# Minibinder design against a DUF2958 domain-containing protein

The target is a DUF2958 domain-containing protein from Promicromonosporaceae.

Target sequence: MSANEHPVNMGGAMGQSNVLPETQRRLRGHNFYPPKAQRAAVPALGASAGEALEEKVVHLHYFLGSADWFIVEVDWTTGEGWGFADLGLGHGEWGYIALTELEELRTTRGLPQVVERELDWEPVPFGQTRAARAAR

Starting binder: MSELAEEFLRAVLRSFAKGGQLRYLLDIAREERDPEEKRREISTLVEYAYNKYVRRGVLEGVSREDLRKALEELVAE

Computed backbone of the complex, before any changes:
Amino acid sequence: MSANEHPVNMGGAMGQSNVLPETQRRLRGHNFYPPKAQRAAVPALGASAGEALEEKVVHLHYFLGSADWFIVEVDWTTGEGWGFADLGLGHGEWGYIALTELEELRTTRGLPQVVERELDWEPVPFGQTRAARAAR
Amino acid sequence: MSELAEEFLRAVLRSFAKGGQLRYLLDIAREERDPEEKRREISTLVEYAYNKYVRRGVLEGVSREDLRKALEELVAE
Repeated sequence: MSANEHPVNMGGAMGQSNVLPETQRRLRGHNFYPPKAQRAAVPALGASAGEALEEKVVHLHYFLGSADWFIVEVDWTTGEGWGFADLGLGHGEWGYIALTELEELRTTRGLPQVVERELDWEPVPFGQTRAARAAR
Repeated sequence: MSELAEEFLRAVLRSFAKGGQLRYLLDIAREERDPEEKRREISTLVEYAYNKYVRRGVLEGVSREDLRKALEELVAE
């Protein structure tokens, strides 16, 4: 992690208020980014580093087709997340996940589809998710 | 699937389609005038609904063929 990740540092006039714009909301039918109260509960990048992978709490779940993104940490000033991405190949990987790229993603084959946030998601350790159980 | 179970599945999917992405995808398929493209769009709807509702455990015991039959009828409305 870089030592200076704060989005509003003294380096500038970088106060663009639309860092997290919604570009597909009409097709999605709901907000991609969660309400502010839910955002506040999500750890910052690196905050869960000391926890075993299966114990890390998944705060958000996004999906598109057979792909799933389980988000553990987010920097809400940049939209950079960290978690587990399973692109539907039965083999997922941990890493950084750009929420802004997921928000903009729109398929071109068949009907145009966009990533959805699971609105009823309750935070749960990764080891209790279906993705973790399928991987075992 | 029985006729009653088919009616129930349609009613459930219609309820899901009151909002969210399913509503907009159904509307696109309903407005499609090219029969071959509409068929491809319905196949995409089947996979969409299967992944969203069946794989996630919202609907149990529902096959892709069950979904296709129901979605074809919903698109025809």

Nothing was measured in the lab: both the structures and the effect of each change were computed.

## 1. A49->L

With A49->L, computed binding went down sharply. Neither side chain, in the binder's third helix, made steady contact with the target, so the contacts do not explain the drop. The larger leucine may have disturbed the binder's own packing.

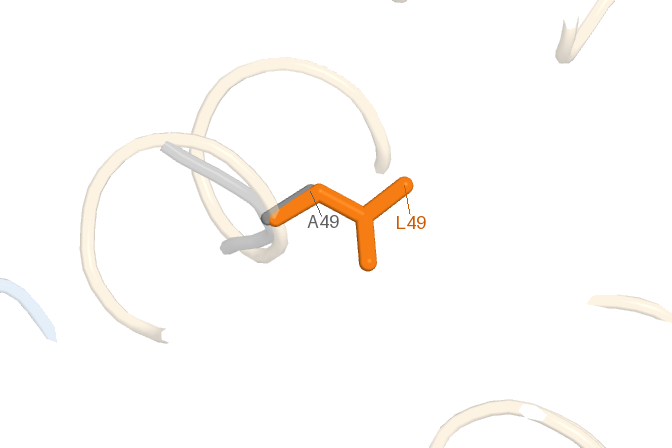
A49->L, with the old side chain gray and the new one orange; target residues, blue in close-ups, are too distant to appear here. The close-ups each come from a single predicted structure, whose polar contacts are dashed; a bond that most other predictions lack is treated as absent in the text.

## 2. L25->R, A29->V, N51->S, K52->R

The predicted effect of L25->R, A29->V, N51->S and K52->R was strongly negative. The mutant could not be placed reliably on the target. Binder L25, in the second helix, had rested against target L111, a hydrophobic partner that probably suits arginine poorly, but no change was isolated.

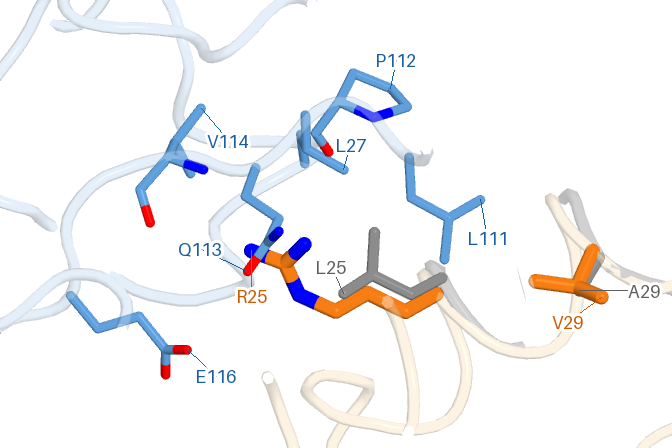
L25->R and A29->V, overlaid on the earlier pose near target L27, L111, P112 and E116.

## 3. Y24->W, K52->D, R55->Y, R56->E

Y24->W, K52->D, R55->Y and R56->E sent computed binding far down. Binder K52, R55 and R56 had formed salt bridges with target E116, D68 and E118, respectively. Removing or reversing their charges plausibly set the binder against this acidic surface, and no dependable pose remained.

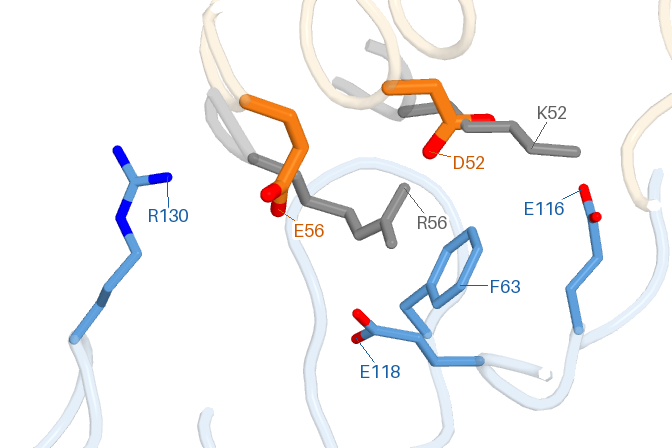
R56->E and K52->D, overlaid on the earlier pose near target F63, E116 and E118.

## 4. G20->R, L45->A, N51->Q, R55->N

Together, G20->R, L45->A, N51->Q and R55->N had a large negative predicted effect. The binding geometry became uncertain. Alanine offers target L111 less hydrophobic surface than binder L45 did, and asparagine cannot replace R55's salt bridge to target D68. Either loss could have contributed.

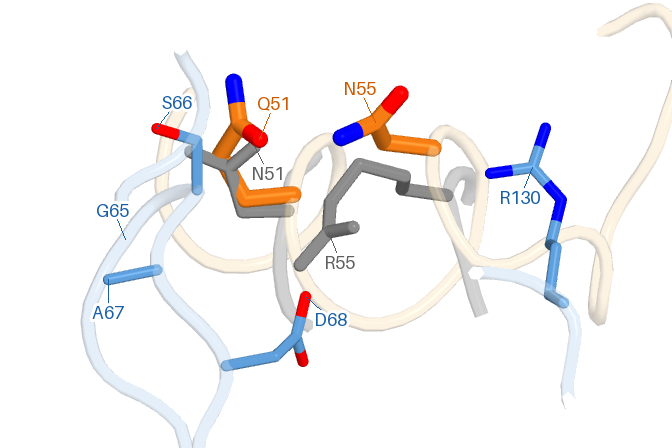
R55->N and N51->Q near target G65, S66 and D68.

## 5. Y24->L

Computed binding went down with Y24->L. The tyrosine, in the binder's second helix, had lain against target R26 and L27, whereas leucine reached only L27. Whether losing that contact caused the drop is unclear.

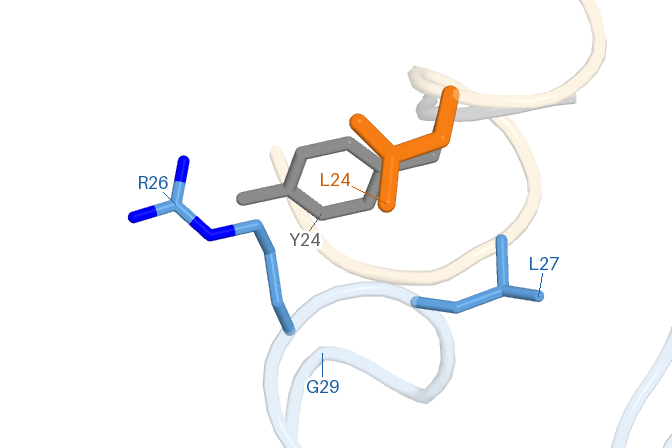
Y24->L beside target R26, L27 and G29.

## 6. G20->D

G20->D had a negative predicted effect. The glycine had only grazed target R28 and G29. Aspartate settled against G29, but neighboring binder Q21 lost its backbone hydrogen bond to target R28. A side chain here may keep the two backbones from pairing.

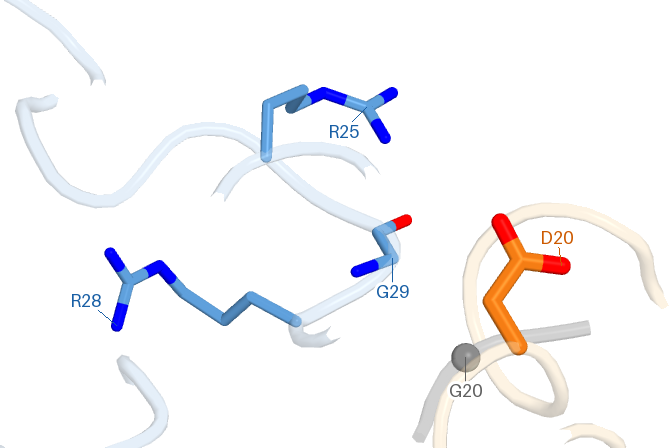
G20->D beside target R25, R28 and G29.

## 7. Y24->N, E41->I, N51->Q, K52->N

For the mutant with Y24->N, E41->I, N51->Q and K52->N, computed binding fell steeply. Its position on the target was unresolved. Binder K52 had contacted target F63 and paired with E116, so losing its length and charge is one possible cause among several.

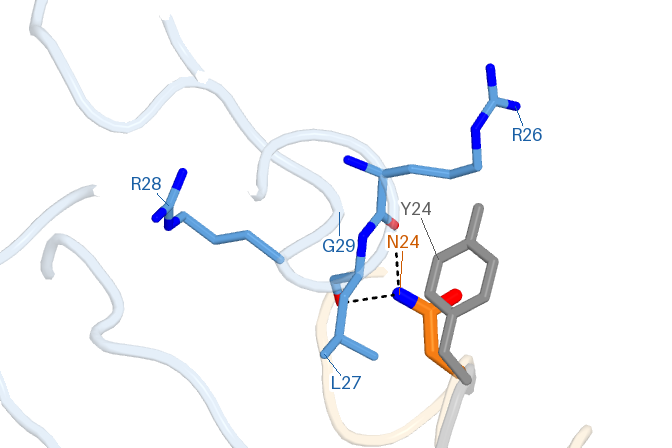
Y24->N near target R26, L27, R28 and G29.

## 8. G20->N, R56->K

The predicted effect was strongly negative for G20->N with R56->K. Binder N20 touched target G29, while K56, in a loop, traded arginine's contacts with target F63 and E118 for one with H61. Binder Q21 lost its contact with target L27 and its hydrogen bonds to the R28 and V114 backbones. A new salt bridge from binder K18 to target D120 apparently did not compensate.

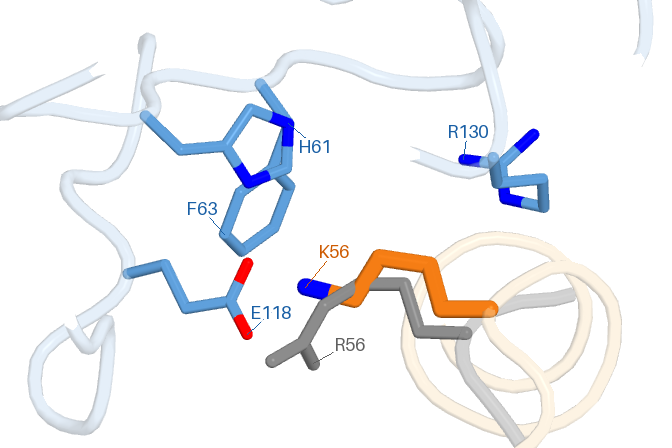
R56->K near target H61, F63 and E118.

## 9. A29->V

Computed binding went up with A29->V, and this mutant became the best design so far. Alanine, in the second helix, had made no steady target contact, but valine reached target L111. It probably extended the hydrophobic pocket that binder L25, I28 and L45 formed around that leucine.

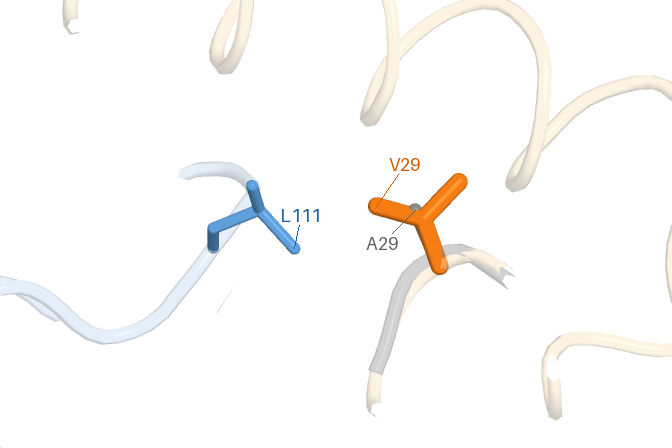
A29->V beside target L111.

## 10. Q21->K, E41->Q, Y48->F, N51->Q

Combining Q21->K, E41->Q, Y48->F and N51->Q lowered computed binding greatly. No trustworthy pose emerged. Binder Q21 and Y48 had both hydrogen-bonded to target E116. Phenylalanine lacks the hydroxyl for that bond, and lysine may fit poorly where glutamine also met the target's V114 backbone.

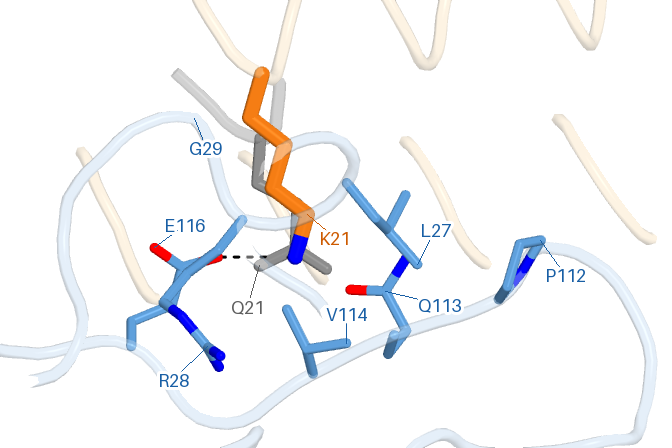
Q21->K near target L27, R28, V114 and E116.

## 11. Q21->F, V29->A, K52->E, R56->L

Q21->F, V29->A, K52->E and R56->L had a heavily negative predicted effect. The mutant found no clear placement. It gave up the helpful valine and put an acid opposite target E116. It also removed binder R56, which in the best design so far bonded to target D68 and the backbone of G65 and A67. Their separate costs are unknown.

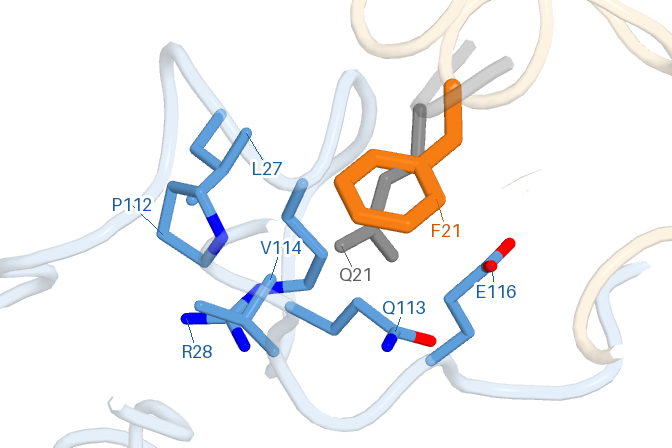
Q21->F, overlaid on the earlier pose near target L27, R28, V114 and E116.

## 12. Q21->L

On its own, Q21->L brought computed binding down. Leucine touched target L27 and E116, but glutamine's hydrogen bonds to V114 and E116 were gone, as was the backbone pairing with R28. Binder L25 shifted from target L111 to P112, and R55 gained a bond to the target's G65 backbone. The lost pairing and the shift suggest a less favorable seating of the second helix.

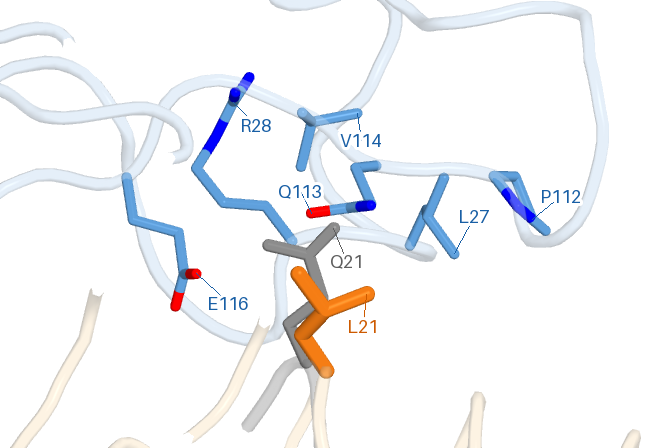
Q21->L among target L27, R28, V114 and E116.

## 13. K52->L

The predicted effect of K52->L was large and negative. Leucine, in the third helix, kept the contact with target F63 but lost both the packing and the salt bridge with E116. Lysine seems to suit this spot because its carbon chain lies against the aromatic ring while its charged tip reaches the acid.

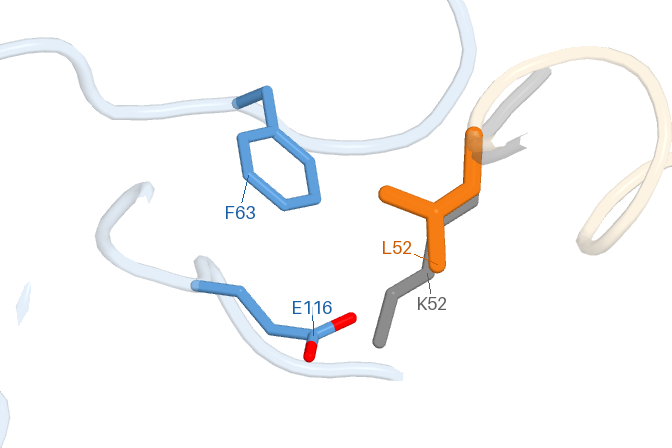
K52->L beside target F63 and E116.

## 14. F16->P, Y24->A

F16->P with Y24->A raised computed binding, giving a new best design so far. The loop phenylalanine had no steady target contact, and proline just brushed target G29. Alanine kept target L27 but not R26, so the R26 contact was dispensable here. Binder K18 gained a salt bridge to target D120, perhaps because proline shaped the loop, although neither change was tested alone.

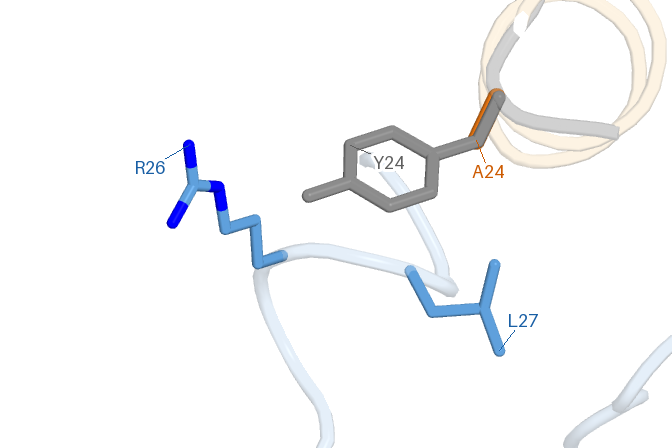
Y24->A beside target R26 and L27.

## 15. K18->L, Q21->K, Y48->T, K52->F

Computed binding dropped a long way with K18->L, Q21->K, Y48->T and K52->F. The pose became unreliable. Binder K18 had paired with target D120, and the other three had all bonded to target E116. Disrupting these polar contacts together probably cost too much.

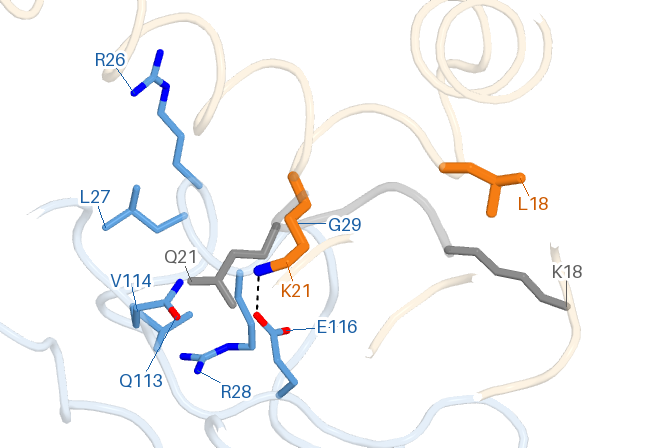
Q21->K and K18->L near target L27, R28, V114 and E116.

## 16. T44->V

T44->V left computed binding about level and was not kept. Threonine and valine are similar in shape, and both sat against target L111 from the third helix. The hydroxyl appeared to matter little.

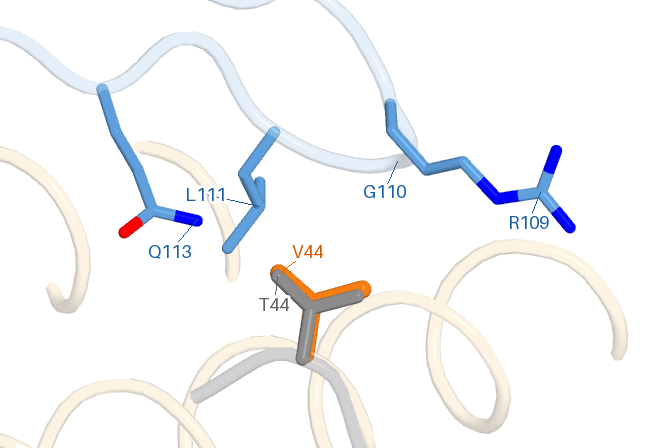
T44->V near target R109, G110, L111 and Q113.

## 17. S15->D, Q21->L, E41->L, T44->V

The predicted effect of S15->D, Q21->L, E41->L and T44->V was positive, and all were carried into the best design so far. Binder position 15 still made no steady target contact. L41, in the third helix, touched target G110 as well as L111, replacing a charge beside that leucine with a hydrophobic group, and V44 stayed against L111.

Binder L21 lay against target L27, V114 and E116 and, unlike in mutant 12, kept the backbone bond to R28. Binder L25 added target P112, while A24 left L27. A more complete hydrophobic surface may explain the gain, but no single change can be credited.

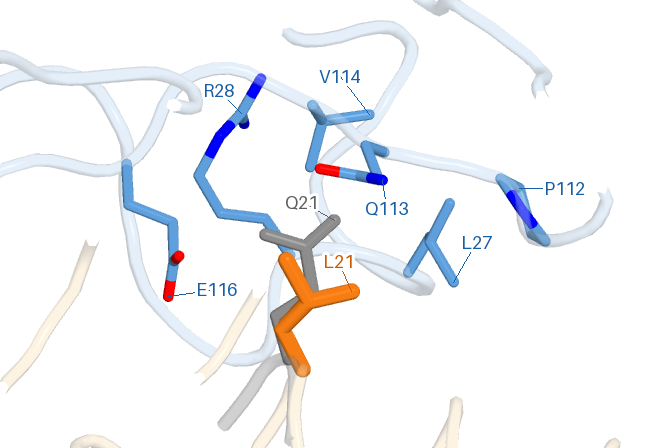
Q21->L among target L27, R28, V114 and E116.

## 18. N51->D

The predicted effect of N51->D was roughly neutral, and it was not kept. Both side chains, in the third helix, rested against target G65, suggesting that this contact tolerates a negative charge.

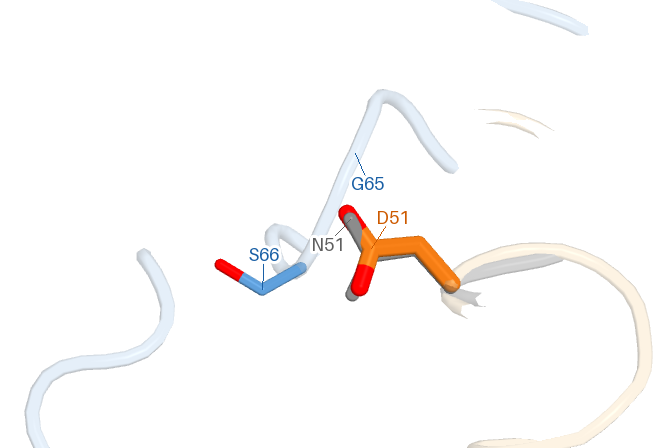
N51->D beside target G65 and S66.

## The best design and what the target favors

Mutant 17 was the best overall, with a confidently predicted interface and computed binding far above the start. It carried S15->D, F16->P, Q21->L, Y24->A, A29->V, E41->L and T44->V.

Final binder: MSELAEEFLRAVLRDPAKGGLLRALLDIVREERDPEEKRRLISVLVEYAYNKYVRRGVLEGVSREDLRKALEELVAE

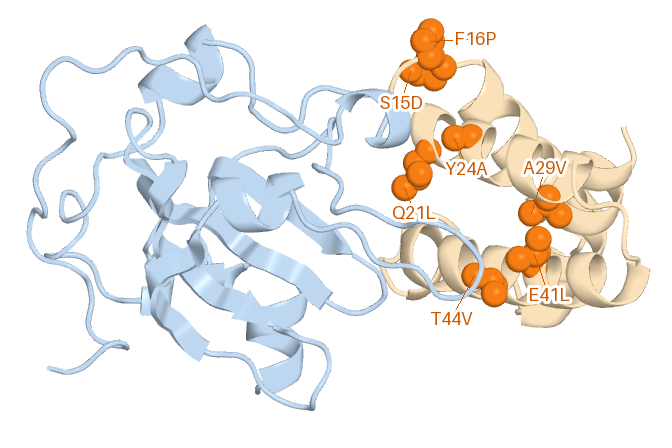
The final complex, with the target pale blue, the binder pale orange and side chains that differ from the start as orange spheres.

The predictions favor a hydrophobic pocket around target L111, built from binder L25, I28, V29, L41, V44 and L45, with L25 and I28 also covering target P112. Valine at 29 helped by itself, while position 44 accepted threonine or valine.

They also favor basic and hydrogen-bonding side chains facing the target's acids. Binder K52 spanned target F63 and E116, Y48 bonded to E116, and K18 paired with D120. Binder R56 met target F63, D68 and nearby backbone, with R55 against S66. Position 51 accepted asparagine or aspartate.

Near target R28, the predictions favor glycine at binder position 20 and an intact backbone hydrogen bond from position 21. Leucine at 21 was part of a gain when that bond survived, and a loss when it did not. Position 24 could be alanine, at least alongside P16.

The changes to avoid, on these predictions, are replacing K52 or R56, adding a side chain at 20, and putting leucine at 49 or, by itself, at 24.